# Nanobody variants against a Bacillales ABM domain protein

The target is an ABM domain-containing protein from Bacillales, possibly a single domain of a longer chain. The site combines a stretch of beta sheet with neighboring helices and loops.

Target sequence: MNKFGLYTKFTTHEGRRDELAGMLLEAAQGMASVEGCDVYAINIPDEDPTGVWVTEVWNDSSAHQASLSLEEAKSLIQKARPLIAGIEQIKLTTLGGKGI

Starting nanobody (VHH): DVQLVESGGGLVQPGGSLRLSCAASGFTKSILAMSWFRQAPGKEREFIGAIILFFGFTYYADSEKGRFTISRDNSKNTLYLQMNSLRPEDTAVYYCAASKRYSGDMEAVVNYWGQGTLVTVSS

Structure prediction before any mutation:
């Protein structure tokens, strides 16, 4: 069954990468209770001091969209917004794989 | 094809309010952000603010003093700019834009521009 996949790169303001990563790791802990989320992984690149990558896999894009309406997500959005200097996304059809 | 059509411009008195609309069509899934810019006579085009479509984040230029609010109607794919407490120096052509990225230099990453709508603030 094909799923909705998403890679998001956040570029932070200088010196704010670890702060954003910490906020996102806290959000990831809450994902255990969110139906329809198979993967929510927070990554930092080896050689990019301002980049934070989020890898996500969801049952469908509607499940992901519903997650953004949660009060916890809204709170995270407000706190994270001033740390972010840039955003890029790649939307994917996830065909399957281990852990999914 | 992406098309952006602004509307709602016109003549308004100082202290007045105006809401601009930007009707968007032909968006691909790669469009990440929509934004507003303006260009006053004899000046460079300047960034007003942006909304990140996926997250709903709004960002405003540092020079923005809180008189303008960006919002979006998700069901109609329409971007709005609410302008309050208008001043003569707000007279400009206002442009809607769409981009595949968000960046601190937003003009550099714009992929699509509207034709603009004129706002004149004068008594």
């Amino acid at each position: 069954m094909n799923k909705f996949g998403l890679y998001t790169k956040f570029t932070t303001h200088e010196g704010r990468r670890d702060e954003l990563a910490g906020m996102l790791l806290e959000a990831a802990q809450g994902m255990a209770s969110v139906e329809g989320c198979d993967v929510y992984a927070i990554n930092i690149p080896d050689e990019d001091p301002t980049g934070v990558w989020v890898t996500e896999v969801w049952n469908d894009s509607s499940a992901h969209q519903a997650s953004l309406s949660l009060e916890e997500a809204k709170s995270l959005i407000q706190k994270a917004r001033p740390l972010i200097a840039g955003i890029e996304q790649i939307k994917l059809t996830t065909l399957g794989g281990k852990g999914i | 094809d992406v098309q952006l059509v602004e509307s709602g411009g016109g003549l308004v008195q100082p202290g007045g309010s105006l809401r601009l609309s930007c009707a968007a069509s032909g968006f691909t899934k790669s469009i990440l952000a929509m934004s507003w810019f303006r260009q006053a006579p004899g000046k460079e085009r300047e960034f007003i603010g942006a909304i990140i479509l996926f997250f709903g984040f709004t960002y405003y230029a540092d020079s923005e003093k809180g008189r303008f609010t960006i919002s979006r109607d998700n069901s109609k794919n329409t971007l709005y700019l609410q302008m309050n407490s208008l001043r003569p120096e707000d007279t400009a052509v206002y442009y809607c834009a769409a981009s595949k990225r968000y960046s601190g230099d937003m003009e550099a990453v714009v992929n699509y521009w509207g034709q603009g709508t004129l706002v004149t603030v004068s008594s």

Numbering runs sequentially along each chain, without an antibody scheme. All structures here are modeled, and every outcome is a prediction drawn from them, not a measurement.

The starting interface centers on the target strand from A85 to K91. The binder's CDR3 pairs with it through backbone hydrogen bonds, and binder R101 forms a salt bridge with target E88. CDR1 and CDR2 pack around target I87, with CDR2 extending to the helical residues I77 and R81. Each trial is built on and compared with the current lead, initially this starting design.

## Trial 1: F57→L and Y102→R

With F57→L in CDR2 and Y102→R in CDR3, predicted affinity decreases sharply. Binder F57 rests against target I77, R81, I84 and I87, while binder Y102 covers target A85 to I87 and bonds to the I87 backbone. The variant has no reliable pose. Losing two rings probably costs packing, but their effects cannot be separated.

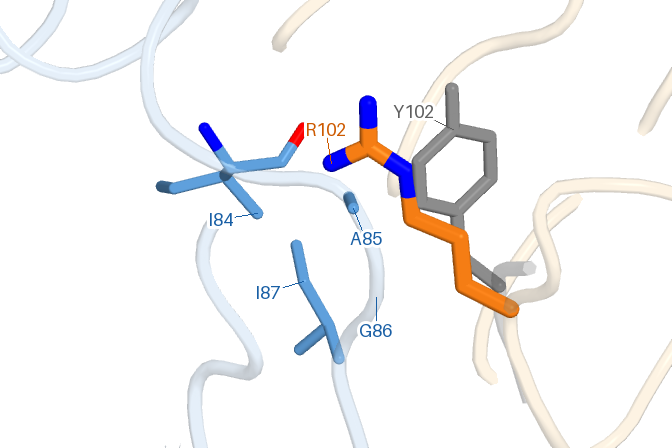
Y102→R laid onto the earlier pose, with the old side chain gray, the new one orange and target I84 to I87 blue. Dashes in these pictures mark polar contacts in a single prediction; a bond that most other predictions lack is treated as absent in the text.

## Trial 2: F55→S

F55→S in CDR2 causes a large decrease in predicted affinity. The phenylalanine lies against target T8, F10 and I87, and the serine variant cannot be placed with confidence. A small polar side chain likely leaves this mostly hydrophobic patch uncovered.

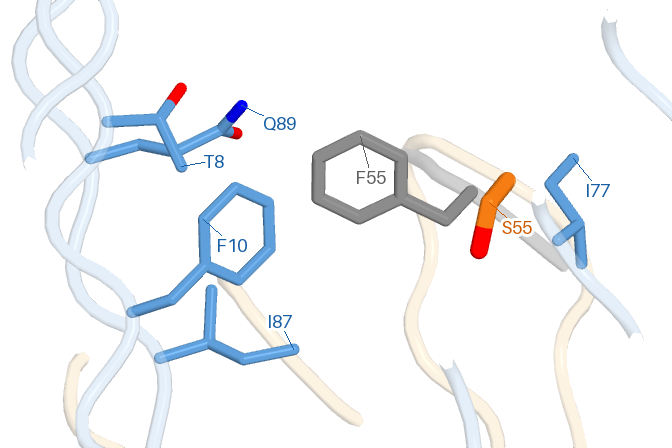
F55→S overlaid on the earlier pose, near target T8, F10 and I87.

## Trial 3: F54→S and Y102→L

Pairing F54→S in CDR2 with Y102→L decreases predicted affinity steeply. Binder F54 contacts target L6, H64, Q89 and K91, so aromatic contacts are removed from two loops at once. No dependable pose emerges, and either edit could be responsible.

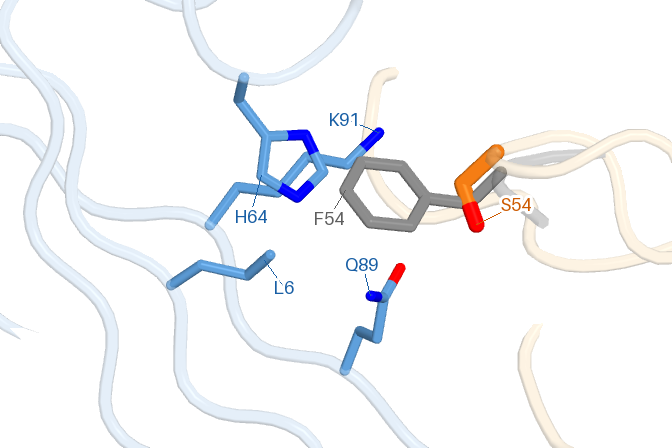
F54→S on the earlier pose, with target L6, H64, Q89 and K91.

## Trial 4: F57→N

After F57→N, predicted affinity decreases greatly, and the binder's placement becomes uncertain. A short polar amide is probably a poor substitute for a ring that sits among target I77, I84 and I87, whose side chains offer no hydrogen-bond partners.

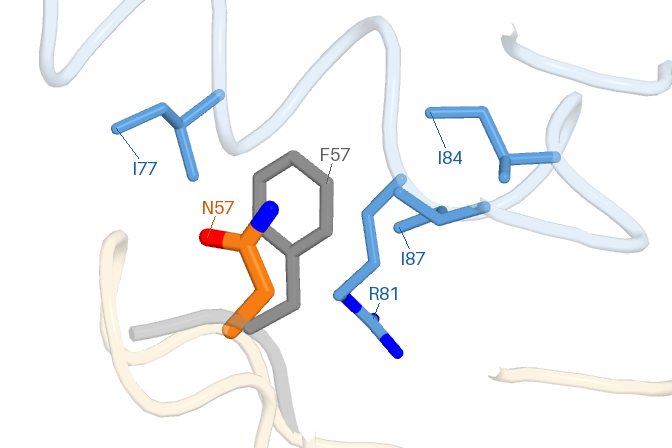
F57→N superimposed on the earlier pose, among target I77, R81, I84 and I87.

## Trial 5: Y102→H

Y102→H brings a large decrease in predicted affinity, with no trustworthy pose. Histidine is still aromatic, but it is smaller and more polar, and may cover target A85 to I87 less well. Target G86 has no side chain, which plausibly leaves a flat surface suited to a broad ring.

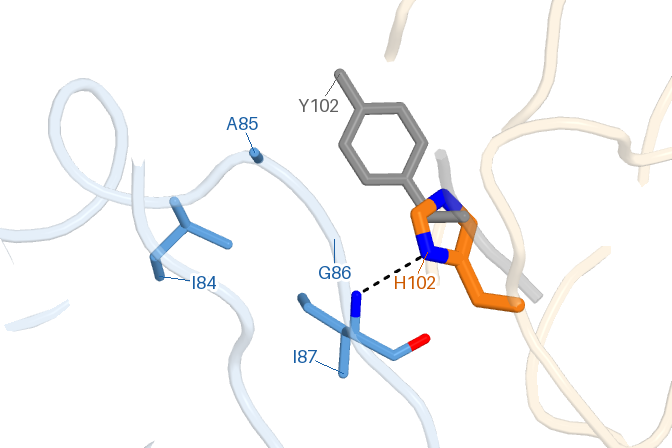
Y102→H beside target I84 to I87.

## Trial 6: F55→R and F57→Y

Combining F55→R with F57→Y sharply decreases predicted affinity. Both original rings touch target I87, and the edits bring a charge and a hydroxyl into that hydrophobic neighborhood. Burying either may be costly, though the pose is too uncertain to say.

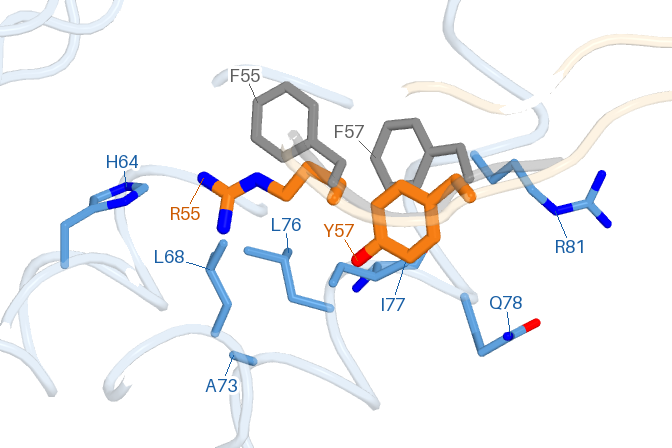
F55→R and F57→Y laid onto the earlier pose, with target residues including L68, I77 and R81.

## Trial 7: S103→G and G104→I

The CDR3 edits S103→G and G104→I leave predicted affinity about unchanged. Binder position 103 only grazes the target either way. Binder I104 keeps glycine's backbone hydrogen bond to target A85 and adds packing there, without a net benefit for the pair. The starting design remains the current lead.

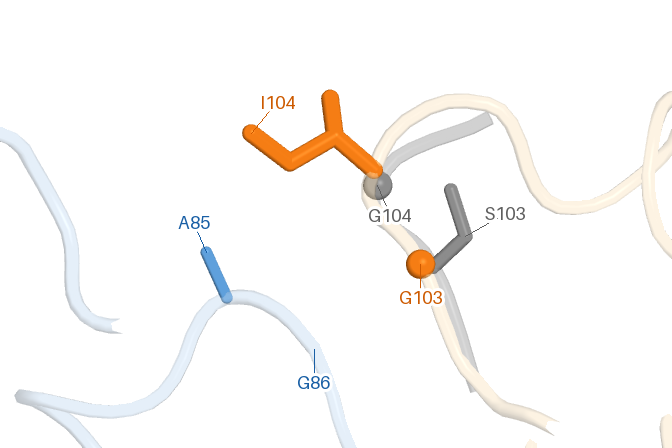
S103→G and G104→I next to target A85 and G86.

## Trial 8: F55→Y and F57→M

With F55→Y and F57→M, predicted affinity increases greatly, and both edits enter the current lead. Binder Y55 stays against target F10, exchanges T8 and I87 for L68 and I77, and hydrogen-bonds to Q89. Binder M57 retains target I77, R81 and I84 but gives up I87. The backbone bond from binder G104 to target A85 also drops out.

Tyrosine plausibly helps by keeping a ring while adding a satisfied polar group, and flexible methionine may fit around it. Neither edit is tested alone, so the credit belongs to the pair.

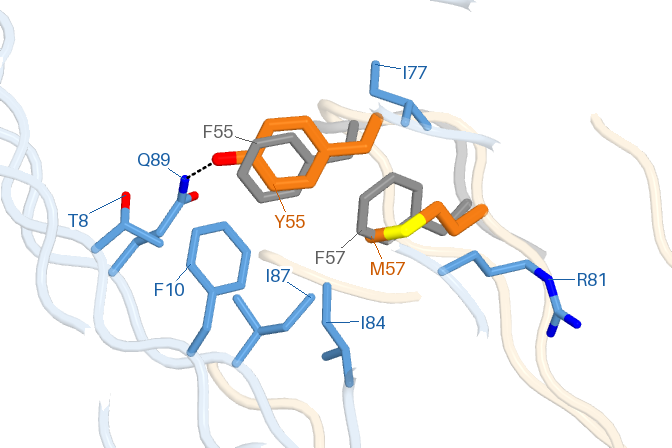
F55→Y and F57→M amid target residues including F10, I77, R81, I84 and Q89.

## Trial 9: Y102→V

Y102→V decreases predicted affinity by a wide margin and leaves no convincing pose. Valine is hydrophobic but probably too short to span target A85 to I87 as tyrosine does.

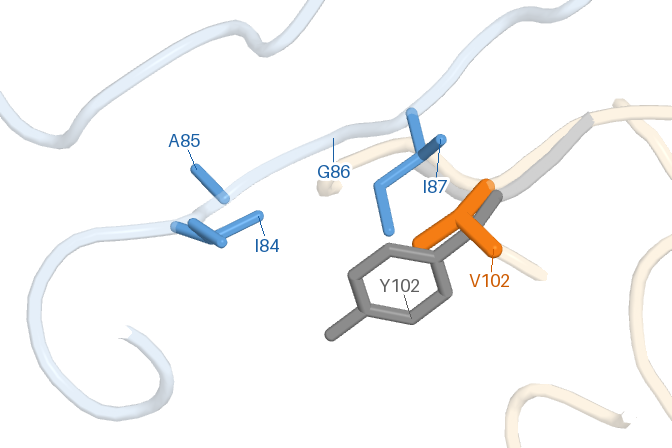
Y102→V alongside target I84 to I87.

## Trial 10: F54→S

Made alone, F54→S increases predicted affinity and is carried forward. The ring's contacts with target L6, H64, Q89 and K91 disappear, and serine merely brushes Q65 and L68. Meanwhile, binder Y55 gains contact with target I87, suggesting that a smaller neighbor lets it settle better.

The same edit is part of the loss in trial 3, but there it accompanies Y102→L and precedes Y55 and M57. A poor pair does not rule out each of its members.

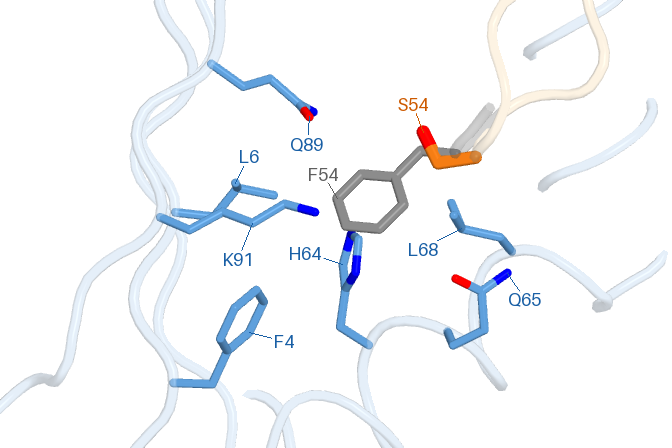
F54→S with target residues including L6, H64, Q65, L68 and Q89.

## Trial 11: T58→I and G104→T

T58→I in CDR2 and G104→T together increase predicted affinity, and both join the current lead. Binder position 58 loses its backbone hydrogen bond to target R81, keeping only a glancing contact. At binder position 104, the backbone bond to target A85 appears both before and after this edit, and threonine adds packing on A85.

That packing may help, but similar packing brings no net gain in trial 7, so the contacts do not fully explain the result.

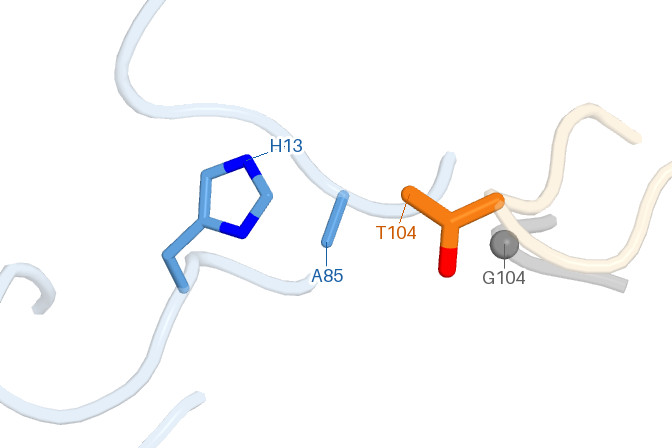
G104→T near target H13 and A85.

## Trial 12: K29→D and S103→I

When K29→D in CDR1 accompanies S103→I, predicted affinity decreases severely. Binder K29 makes a backbone hydrogen bond to target K91, and binder S103 skims target A85 and G86. The variant cannot be placed reliably. The charge reversal or the branched side chain might disturb its loop.

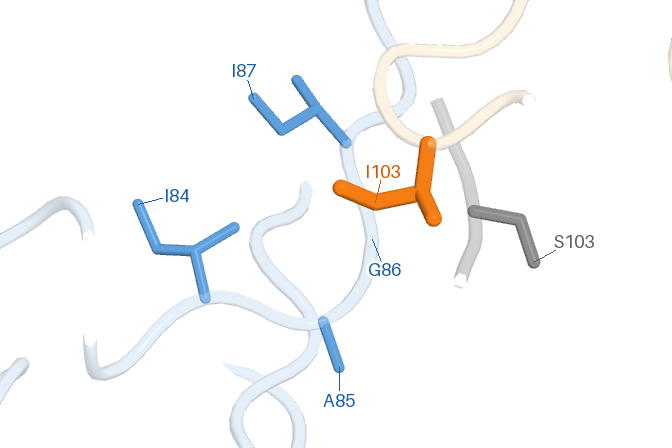
S103→I overlaid on the earlier pose, beside target I84 to I87.

## Trial 13: S54→I and Y102→V

S54→I plus Y102→V gives a large decrease in predicted affinity. Binder position 54 stays marginal, now near target L68 and Q89. Binder V102 keeps the backbone bond and packing with target I87 but loses A85 and G86. Together with trial 9, this suggests that strand pairing needs the ring's coverage too.

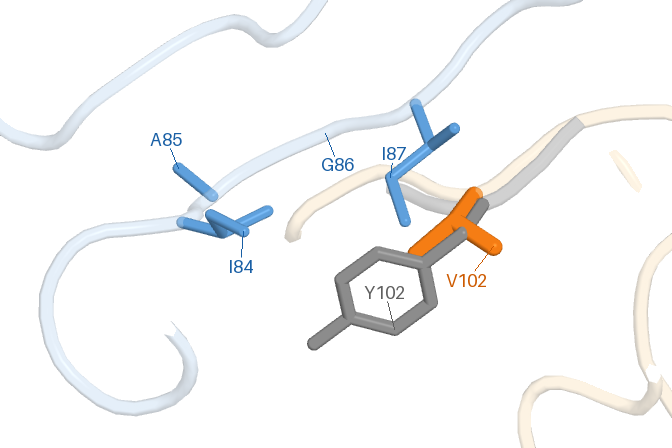
Y102→V with target I84, A85, G86 and I87.

## Trial 14: L32→Y and S103→N

Following L32→Y in CDR1 and S103→N, predicted affinity decreases sharply, and no clear pose remains. Binder L32 fits against target I87 and Q89, where tyrosine may be too bulky. Binder S103 makes little contact, but an effect of asparagine on the loop cannot be excluded.

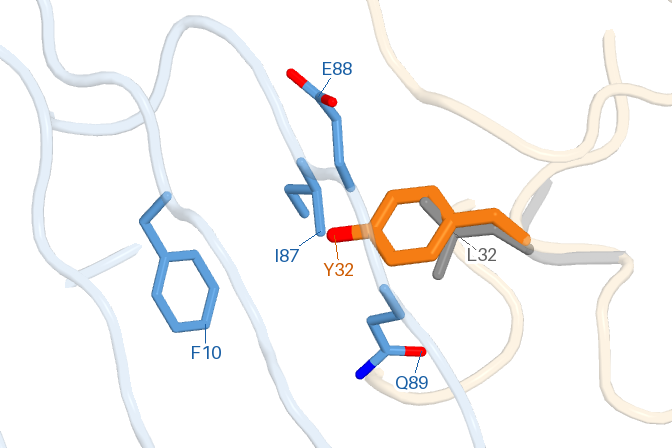
L32→Y on the earlier pose, facing target F10, I87, E88 and Q89.

## Trial 15: I52→L

I52→L in CDR2 decreases predicted affinity. Both isomers touch target I87, but binder L32 loses its contact with target Q89. Moving the branch point seems to shift nearby packing, so shape may matter here as well as hydrophobicity.

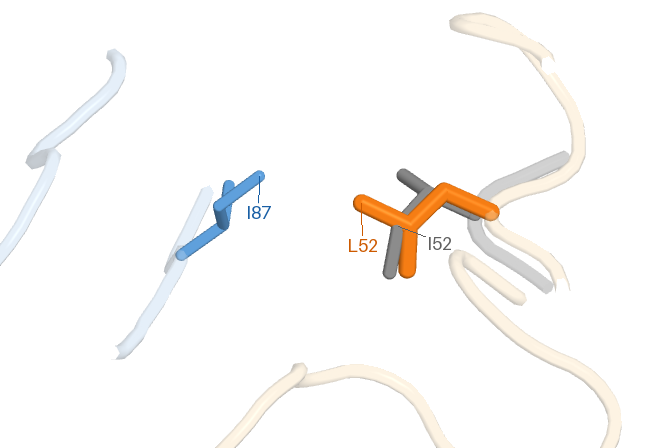
I52→L against target I87.

## Trial 16: Y59→L and Y102→L

With Y59→L in CDR2 and Y102→L, the decrease in predicted affinity is large. Binder L59 still leans on target R81 but lacks the hydroxyl to bond with its backbone. Binder L102 keeps target G86 and I87, including the backbone bond, and loses A85. Either loss could contribute.

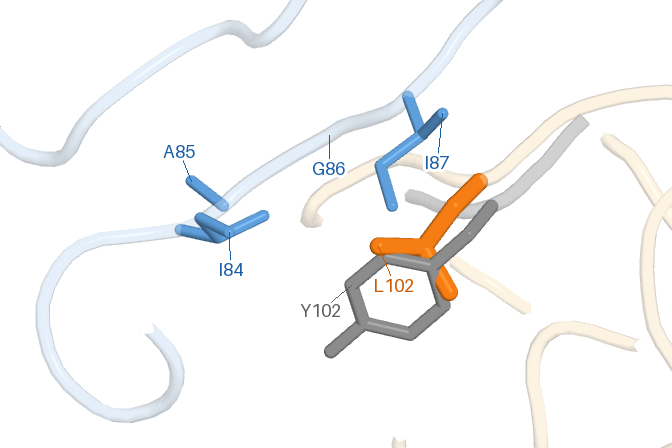
Y102→L next to target I84 to I87.

## Trial 17: T28→L and T104→E

T28→L in CDR1 and T104→E hold predicted affinity roughly steady, and neither is kept. Binder position 28 has no consistent target contact in either form. Binder E104 preserves the interactions with target A85 and adds a hydrogen bond to H13, perhaps offset by the cost of taking water away from a carboxylate.

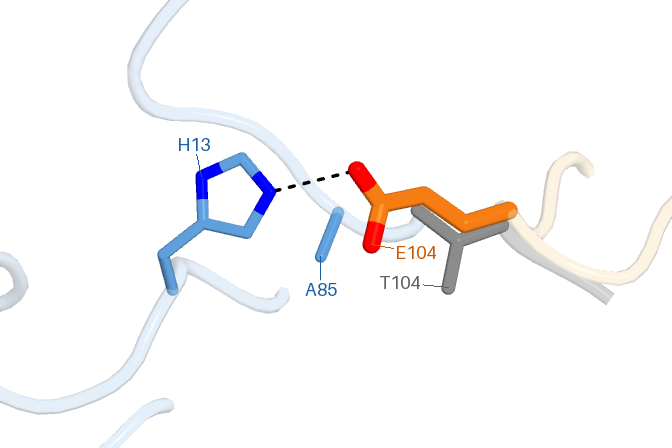
T104→E with target H13 and A85.

## Trial 18: M57→Y and S103→W

M57→Y with S103→W decreases predicted affinity greatly, and the binder adopts a different pose. Binder position 57 leaves target I77, R81 and I84 for D18 and E19, while binder position 103 moves from target A85 and G86 to graze E26. One or both larger side chains may not fit the original arrangement.

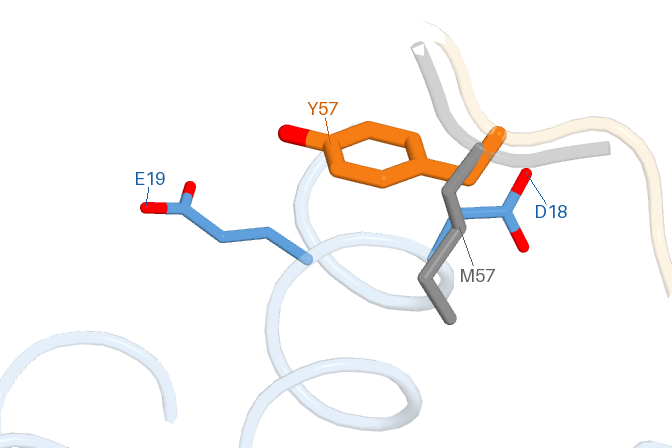
M57→Y near target D18 and E19, with the old binder laid onto the new pose.

## The final design and what this target wants

The best design is the one from trial 11, carrying F54→S, F55→Y, F57→M, T58→I and G104→T. Its predicted affinity is far above the start's, and its interface is modeled with confidence.

Final sequence: DVQLVESGGGLVQPGGSLRLSCAASGFTKSILAMSWFRQAPGKEREFIGAIILSYGMIYYADSEKGRFTISRDNSKNTLYLQMNSLRPEDTAVYYCAASKRYSTDMEAVVNYWGQGTLVTVSS

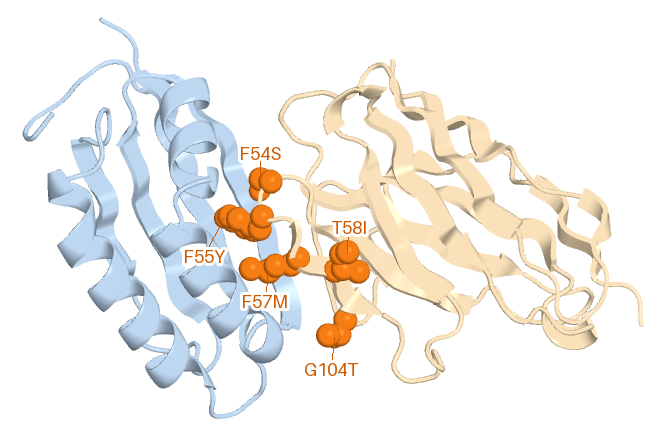
The final complex, with the target pale blue, the binder pale orange and side chains that differ from the start as orange spheres.

The predictions favor a binder that pairs with the target strand and covers it. Binder positions 102 and 104 supply backbone hydrogen bonds to target I87 and A85. Tyrosine is preferred at 102, where every variant with a replacement fares much worse. Position 104 appears tolerant, accepting threonine, isoleucine or glutamate in paired edits.

Around target I87 and the neighboring helical surface, the models favor well-fitted hydrophobic side chains: binder L32, I52 and the Y55 and M57 pair, with a small serine beside them at 54. Polar contacts complete the interface, from binder Y55 to target Q89, Y59 to the R81 backbone, K29 to K91 and R101 to E88, although none is tested in isolation.

The predictions argue against small polar residues at binder positions 55 and 57, leucine at 52 and smaller side chains at 102. Extra bulk at 32, 57 or 103 also looks unfavorable, though that evidence comes only from paired edits.